# Designing a minibinder for RfaH

The target is the transcriptional activator RfaH from Alcanivoracaceae.

Target sequence: MHSARPQARNGTGPSRWYLIQSKPRQGDRAEENLSNQGFQCFFPQVDVQAVVGQRQVTRREPLFPGYLFIQLSEVADNWLPIRSTRGVQRLVTFADKPLPVADTIINAIRDRLAVPDGPRMLFQPGDKVRITEGAFANVEAIFERFNGEERVVLLMNLLHKTQQVCFPLRSVTRID

Starting binder: MKISEEEFEKHFEKAKKEAKELLESGDQTLILIRDFFLEQKEKSNGFSSEYYGEFLYFVLMYLFENQ

Co-folded model of the target and the binder:
Amino acid sequence: MHSARPQARNGTGPSRWYLIQSKPRQGDRAEENLSNQGFQCFFPQVDVQAVVGQRQVTRREPLFPGYLFIQLSEVADNWLPIRSTRGVQRLVTFADKPLPVADTIINAIRDRLAVPDGPRMLFQPGDKVRITEGAFANVEAIFERFNGEERVVLLMNLLHKTQQVCFPLRSVTRID
Amino acid sequence: MKISEEEFEKHFEKAKKEAKELLESGDQTLILIRDFFLEQKEKSNGFSSEYYGEFLYFVLMYLFENQ
Repeated sequence: MHSARPQARNGTGPSRWYLIQSKPRQGDRAEENLSNQGFQCFFPQVDVQAVVGQRQVTRREPLFPGYLFIQLSEVADNWLPIRSTRGVQRLVTFADKPLPVADTIINAIRDRLAVPDGPRMLFQPGDKVRITEGAFANVEAIFERFNGEERVVLLMNLLHKTQQVCFPLRSVTRID
Repeated sequence: MKISEEEFEKHFEKAKKEAKELLESGDQTLILIRDFFLEQKEKSNGFSSEYYGEFLYFVLMYLFENQ
């Protein structure tokens, strides 16, 4: 059996967003296979901090694990192939009716994903940084996380122990 | 696999109160919204996977439409 070709829309009608539940850890597979059929999908990803060993690292993970969005028209699209698509568990319904997600919600998510965190895009967990002012000037540390819009938390070796210490963002610069 | 409408409404009303607290904090980064969803999903552990999809839908509606 051949993979489904991209589907032509059957007519003109309003498209709305809906929520898809993927099979466990198969959101990427669901997104790919639905897109190959011609559906428009949105599977938002975010950077999250994770601990690997004794280090904090940044990982790219689904915003909502196990869920993605699909744009469908009740008039123009054939919905039957969606449930049988590899990686898809089901279309999310309530009382057996698909629940439309407002465009404003989708746009709000896109807008927040598109905005760099300004200073927050300057560093990733695990980056080597140098403190540029104050009592700790020229000390090297490891960036761990932002603490609000103007502060950062660094890992430093103080008194023979690794400590988390908070500094102004302006006092820190990335090295390497 | 289904929960009763009464049980769904009870959990959803509790989630609405917690979402109101998040909205009032003024910090609505996507990471905080994700953490809220995962926390609510954990509190609902033992319900069907269908419940989690419906729950996510209504939490999203509440968080973004009541801004």

Every structure and binding outcome here comes from computation, not from experiment.

## Step 1: Ile31Leu + Gln67Arg

Problem: Binder Ile31 rests on target Val46, and binder Gln67 grazes target Arg112. Would Ile31Leu + Gln67Arg strengthen the predicted grip?

Solution: No, it stays roughly where it was, and the starting design remains the current lead. Leu31 keeps target Val46 and reaches Arg120, while Arg67 finds no lasting partner. Exchanging similar hydrophobic side chains probably changes little.

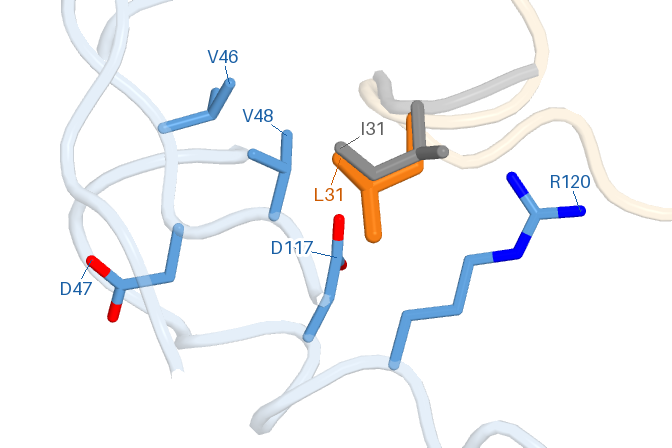
Ile31Leu, with the old side chain gray, the new one orange, and target residues including Val46 and Arg120 blue. The close-ups each come from a single predicted structure, whose polar contacts are dashed; a bond that most other predictions lack is treated as absent in the text.

## Step 2: Leu30Trp + Tyr57Asn

Problem: Binder Leu30 nestles among target Val46, Leu63, Arg112 and Leu113. Binder Tyr57 covers target Leu99, Pro100 and Val101, hydrogen-bonding to the Pro100 backbone. Is this variant predicted to bind less well than the current lead?

Solution: Yes, less well. Trp30 trades target Val46 and Leu113 for Phe64 and Ile109, and Asn57 keeps only Leu99. Asparagine is probably too short to replace the ring and its hydrogen bond, though either replacement could be responsible.

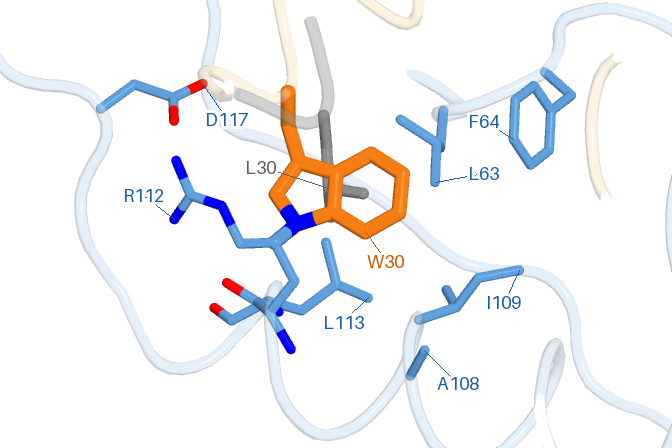
Leu30Trp near target Leu63, Phe64, Ile109 and Arg112, with the old binder laid onto the new pose.

## Step 3: Glu50Lys + Phe64Leu

Problem: Binder Glu50 touches target Arg90, and binder Phe64 lies against the target helix at Ile105, Ala108 and Ile109. What affinity change is expected?

Solution: None to speak of, so neither replacement is kept. Lys50 only brushes target Arg90. Leu64 retains just Ile105, which binder Glu65 now also touches. A smaller hydrophobic residue seems tolerable at binder position 64.

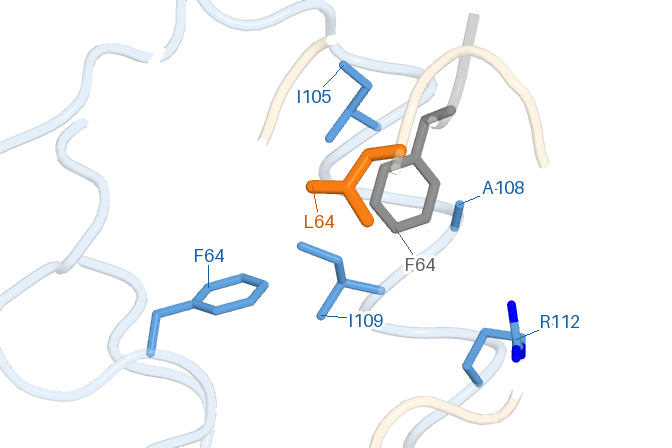
Phe64Leu beside target Ile105, Ala108 and Ile109.

## Step 4: Gly53Ile + Leu56Phe + Phe64Leu

Problem: Binder Gly53 skims target Leu19, Tyr67 and Val92. Binder Leu56 touches target Leu19 and Tyr67, and binder Phe64 meets the Ile105 helix. Do these replacements enhance predicted binding?

Solution: No, it is greatly diminished, and no reliable complex emerges. Since Phe64Leu is tolerated in step 3, crowding from the larger residues at 53 and 56 is the likelier cause.

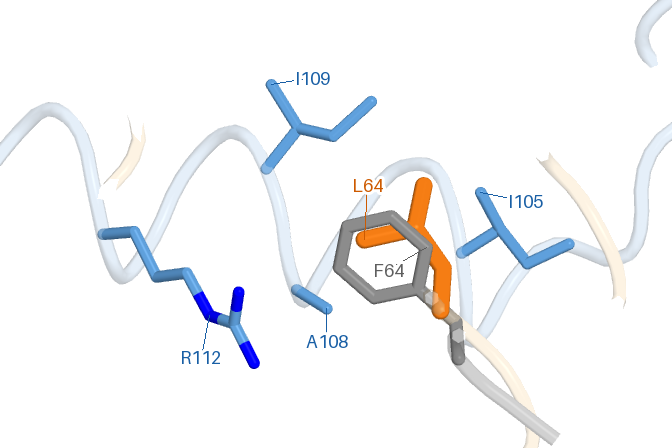
Phe64Leu with target Ile105, Ala108, Ile109 and Arg112.

## Step 5: Leu30Lys + Arg34Leu + Met61Glu

Problem: Binder Leu30 occupies the patch around target Leu63, and binder Met61 touches target Val101 and Ile105. Binder Arg34 lies along target Val48 and Leu63, forms a salt bridge with Glu61 and hydrogen-bonds to the Pro62 backbone. Does this variant make the modelled association less stable?

Solution: Yes, far less stable, with no dependable placement. Two hydrophobic side chains become charged, and leucine cannot make arginine's polar bonds. Any of these could contribute.

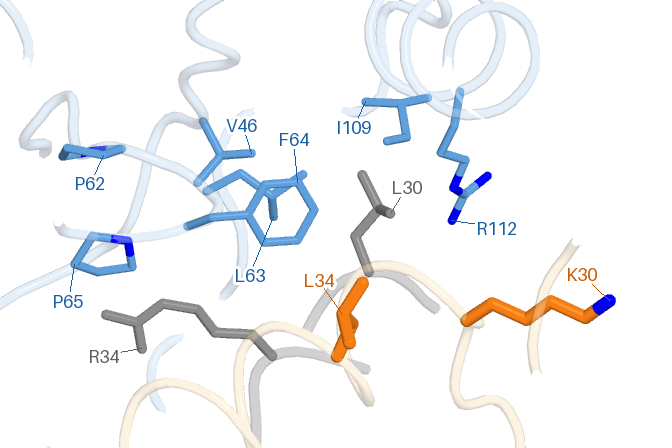
Arg34Leu and Leu30Lys near target Val46, Pro62, Leu63 and Arg112.

## Step 6: Glu54Arg + Leu56Pro

Problem: Binder Glu54 leans on target Phe94, and binder Leu56 on target Leu19 and Tyr67. Suppose both replacements were present. Would the design be predicted to bind more poorly?

Solution: Yes, much more poorly, and its position becomes uncertain. Proline lacks a backbone hydrogen-bond donor and probably disrupts the binder's third helix, obscuring any effect of Arg54.

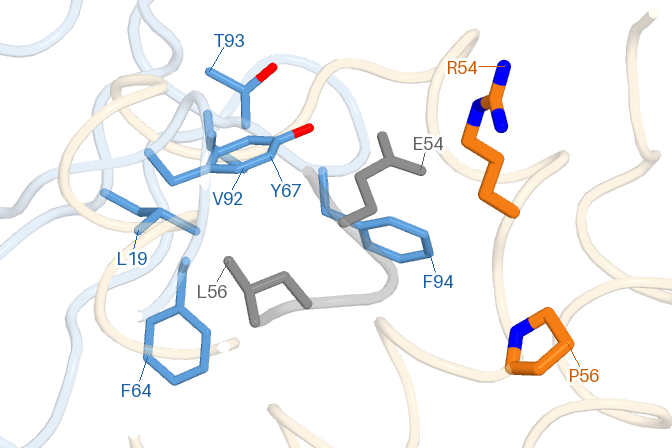
Leu56Pro and Glu54Arg near target Leu19, Tyr67 and Phe94, with the variant laid onto the earlier pose.

## Step 7: Phe37Met + Gly53Met + Gln67Asp

Problem: Binder Phe37 sits against target Phe64, Pro65 and Tyr67. Binder Gly53 and Gln67 make only glancing contacts. Would these replacements tighten the modelled grip?

Solution: No, they weaken it sharply, leaving no credible pose. Losing a ring from an aromatic patch and adding bulk at position 53 are both plausible causes.

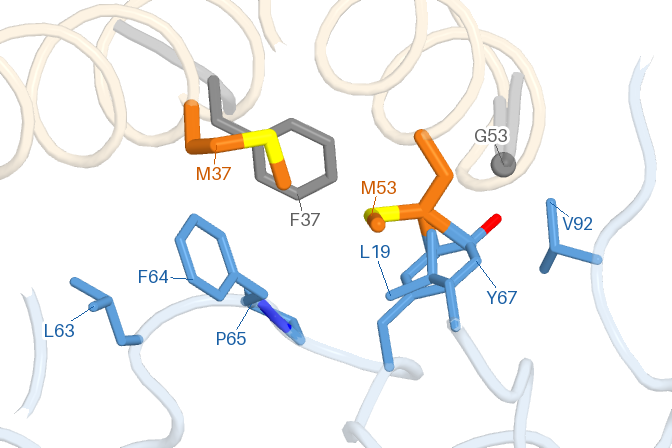
Phe37Met and Gly53Met near target Leu19, Phe64, Pro65 and Tyr67.

## Step 8: Leu60Lys + Glu65Gln

Problem: Binder Leu60 touches target Phe64, while binder Glu65 has no regular partner. Is this variant expected to bind less well than the current lead?

Solution: Yes, far less well, and it cannot be placed with confidence. The likely cost is burying lysine's charge against a hydrophobic surface.

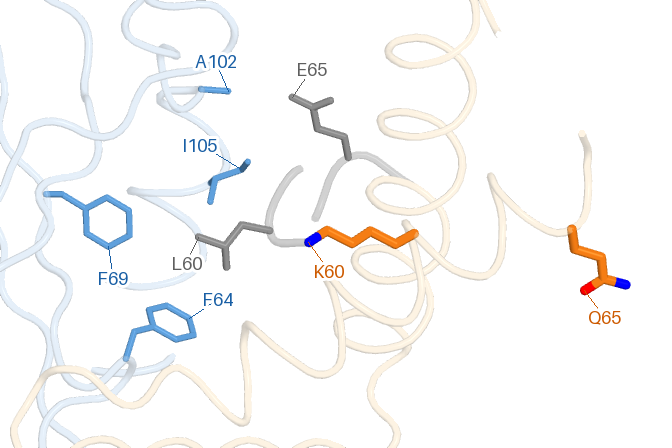
Leu60Lys and Glu65Gln near target Phe64 and Ile105, with the variant laid onto the earlier pose.

## Step 9: Glu54Lys + Leu56Ile

Problem: Binder Glu54 contacts target Phe94, and binder Leu56 contacts target Leu19 and Tyr67. What is the expected affinity change?

Solution: A large increase, making this variant the current lead. Lys54 stays on target Phe94, and Ile56 keeps only Tyr67. Elsewhere, binder Arg34 gains target Pro65 and binder Glu50 gains target Phe94, while other contacts lapse. Lysine may favor the aromatic ring, or isoleucine may seat the helix better, but the contacts do not explain so large a gain.

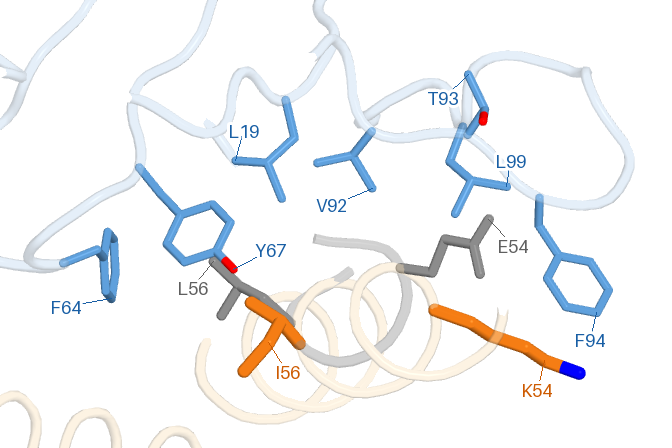
Glu54Lys and Leu56Ile beside target Leu19, Tyr67 and Phe94.

## Step 10: Leu30Phe + Tyr57Phe

Problem: Binder Leu30 fills its patch and makes a backbone hydrogen bond to target Asp117. Binder Tyr57 touches target Leu19, Leu99 and Pro100, bonding to the Pro100 backbone. Does this pair enhance predicted binding?

Solution: No, it falls steeply. Both new rings keep the old packing partners, but both hydrogen bonds disappear. Phenylalanine lacks tyrosine's hydroxyl, and extra bulk at 30 may displace the backbone.

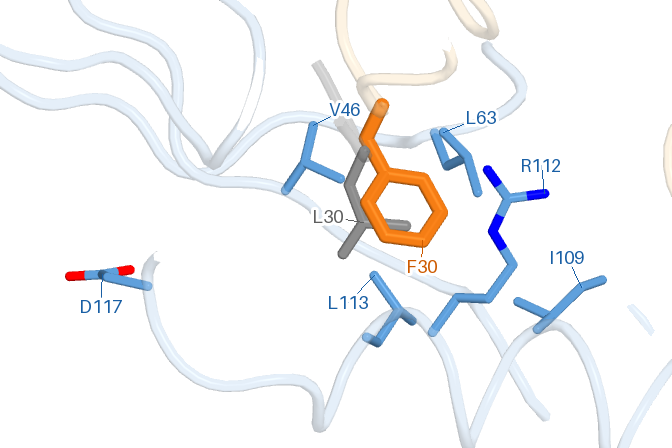
Leu30Phe among target Val46, Leu63, Arg112, Leu113 and Asp117.

## Step 11: Ile56Leu + Met61Glu

Problem: Binder Ile56 touches target Tyr67, and binder Met61 spans target Val101 and Ile105. Do these replacements destabilize the predicted association?

Solution: Yes, it becomes less stable. Leu56 reaches target Leu19, Phe64 and Tyr67, but Glu61 merely grazes Ile105. Glutamate probably suits this hydrophobic spot poorly, and undoing Leu56Ile may also cost something.

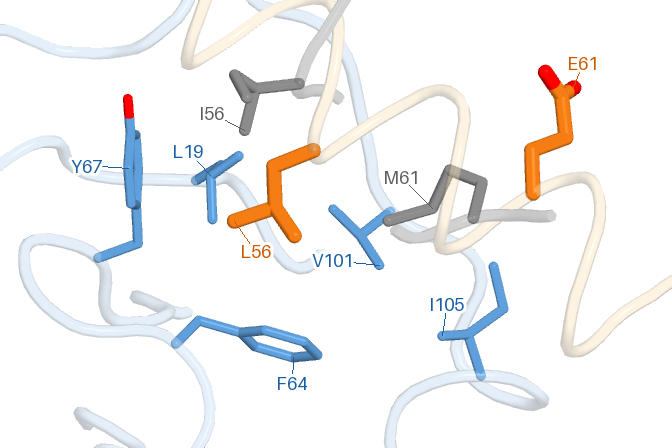
Ile56Leu and Met61Glu near target Leu19, Tyr67, Val101 and Ile105.

## Step 12: Glu50Asn + Ile56Trp + Phe64Met

Problem: Binder Glu50 meets target Phe94, binder Ile56 meets target Tyr67, and binder Phe64 touches the target's own Phe64 and the Ile105 helix. With these replacements, would this be a poorer binder in the model?

Solution: Yes, a far poorer one, without a trustworthy pose. Together with step 4, this suggests that position 56 has little room for a ring, though neither step isolates it.

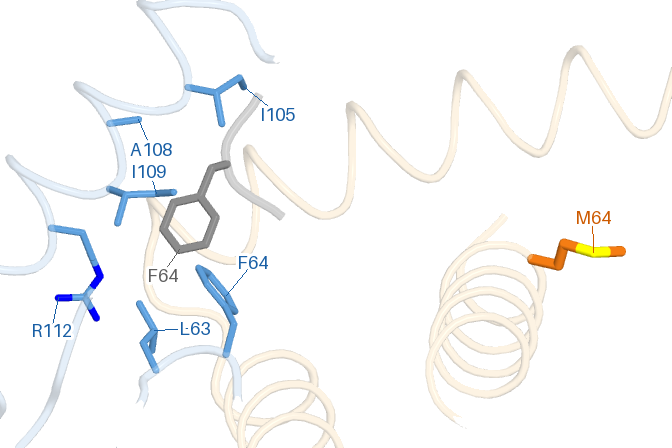
Phe64Met near target Phe64, Ile105 and Ile109, with the variant laid onto the earlier pose.

## Step 13: Met61Pro + Glu65Asn

Problem: Binder Met61 lies on target Val101 and Ile105, and binder Glu65 brushes the latter. Would this pair strengthen the predicted grip?

Solution: No, it weakens it. Pro61 keeps only target Ile105, and Asn65 has no steady partner. Binder Arg34, Phe37 and Lys41 all lose contacts with target Pro65, perhaps because proline distorts the third helix and shifts the binder.

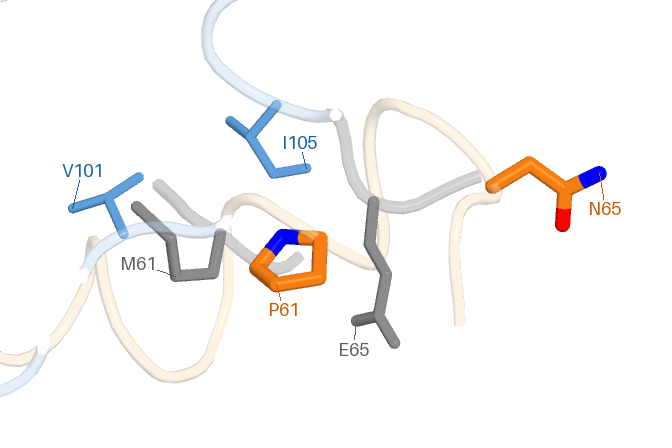
Met61Pro and Glu65Asn beside target Val101 and Ile105.

## Step 14: Asp27Ser + Glu50Asp

Problem: Binder Asp27 sits in a loop without lasting target contact, and binder Glu50 rests on target Phe94. Is this variant predicted to bind less well than the current lead?

Solution: No, it binds better in the model and becomes the current lead. Asp50 keeps target Phe94 and hydrogen-bonds to the Ala95 backbone, which its shorter side chain may be well placed to reach. Ser27 makes no steady contact but could help indirectly, as nearby binder Thr29 now touches target Asp117.

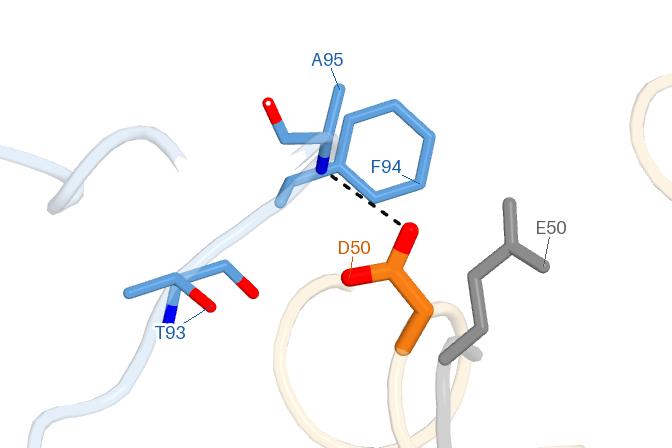
Glu50Asp beside target Thr93, Phe94 and Ala95.

## Step 15: Ile31Glu + Ser49Gln + Leu60Met

Problem: Binder Ile31 touches target Val46 and Val48, binder Ser49 skims target Arg90, and binder Leu60 meets target Leu19 and Phe64. What change in affinity is expected?

Solution: An increase, and all three replacements enter the current lead. Glu31 keeps target Val48, forms a salt bridge with Arg120 and hydrogen-bonds to the backbone of target Gln49. The binder's new Gln49 lies against target Arg90, and Met60 keeps leucine's partners. The added polar bonds are a plausible, though not isolated, cause.

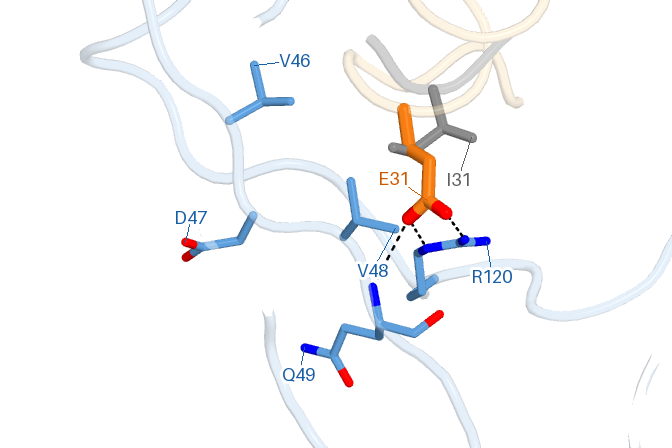
Ile31Glu near target Val48, Gln49 and Arg120.

## Step 16: Leu38His + Gly53Ile

Problem: Binder Leu38 rests on target Pro65, and binder Gly53 lightly touches target Arg90, Val92 and Leu99. Does this pair enhance modelled binding?

Solution: No, it is greatly diminished. His38 loses target Pro65, Ile53 makes only faint contacts, and binder Asp50 loses its hydrogen bond. Isoleucine may wedge the helix away from the target, consistent with steps 4 and 7.

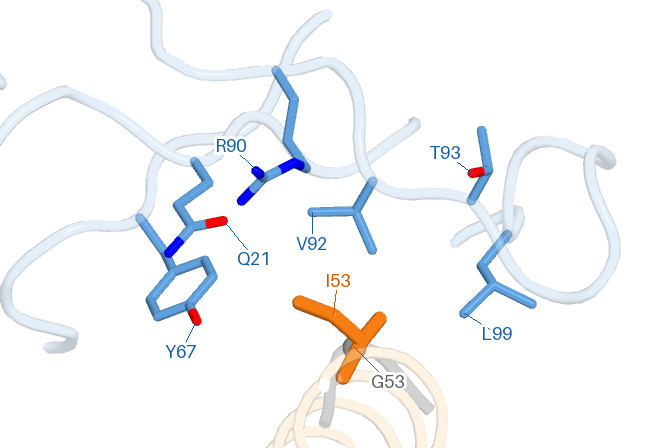
Gly53Ile near target Gln21, Tyr67, Val92 and Thr93.

## Step 17: Glu31Arg + Phe37Leu

Problem: Binder Glu31 bonds to target Arg120 and Gln49, and binder Phe37 covers target Phe64, Pro65 and Tyr67. Does this variant make the predicted association less stable?

Solution: Yes, much less stable. Arg31 only grazes target Met121, probably repelled by Arg120. Leu37 retains just target Phe64, and binder Lys41 and Asp50 lose their hydrogen bonds.

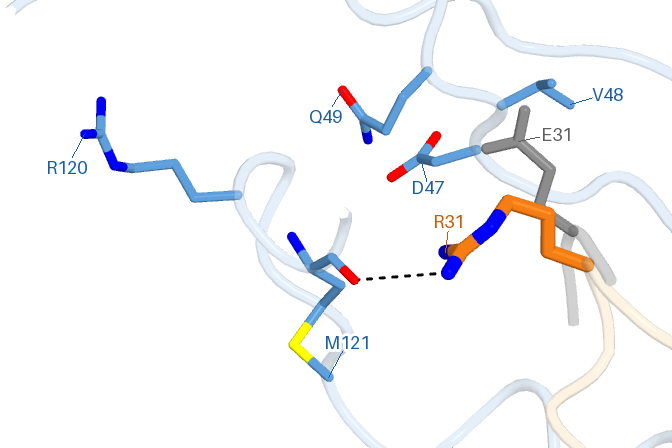
Glu31Arg near target Gln49, Arg120 and Met121.

## Step 18: Phe37Leu + Leu38Lys

Problem: Binder Phe37 and Leu38 share target Pro65, with the ring also touching target Phe64 and Tyr67. Suppose both were replaced. Would predicted binding be poorer?

Solution: Yes, poorer. Leu37 again keeps only target Phe64, Lys38 scarcely reaches Pro65, and the bond from binder Asp50 disappears. Reduced hydrophobic cover of this target loop is the likely reason.

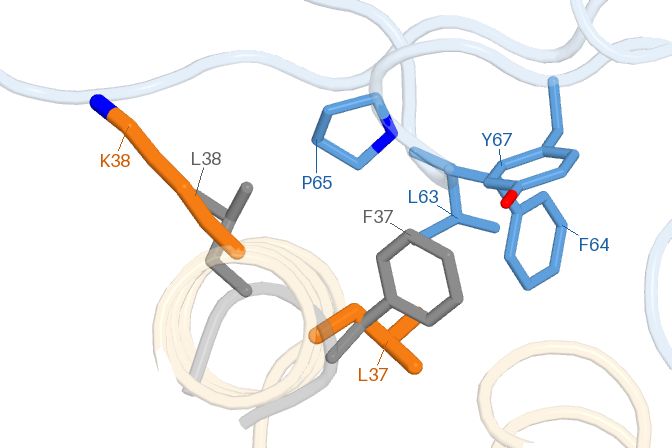
Phe37Leu and Leu38Lys beside target Phe64, Pro65 and Tyr67.

## What the predictions favor

The best design comes from step 15 and is predicted to bind far better than the start, with a confidently modelled interface. It carries Asp27Ser + Ile31Glu + Ser49Gln + Glu50Asp + Glu54Lys + Leu56Ile + Leu60Met.

Final binder: MKISEEEFEKHFEKAKKEAKELLESGSQTLELIRDFFLEQKEKSNGFSQDYYGKFIYFVMMYLFENQ

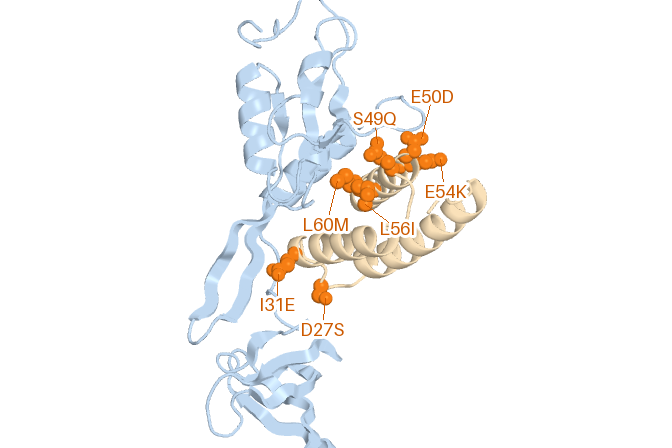
The final complex, with the target pale blue, the binder pale orange and side chains that differ from the start as orange spheres.

Because replacements come in groups, these preferences are inferences. On the binder's second helix, the predictions favor leucine at 30 for the patch around target Val46 and Leu113, and phenylalanine at 37 with leucine at 38 over target Pro65. Glutamate at 31 and arginine at 34 complement target Arg120 and Glu61, respectively.

On the third helix, they favor aspartate at 50 and lysine at 54 beside target Phe94, glycine at 53, isoleucine at 56 against target Tyr67, and tyrosine at 57 for its bond to target Pro100. Binder positions 60, 61 and 64 suit hydrophobic side chains, covering target Phe64 and the Ile105 helix.

The predictions argue against bulk at binder position 53, rings at 30 or 56, proline in the third helix, a positive charge at 31, and charges at the hydrophobic positions 30, 38, 60 and 61.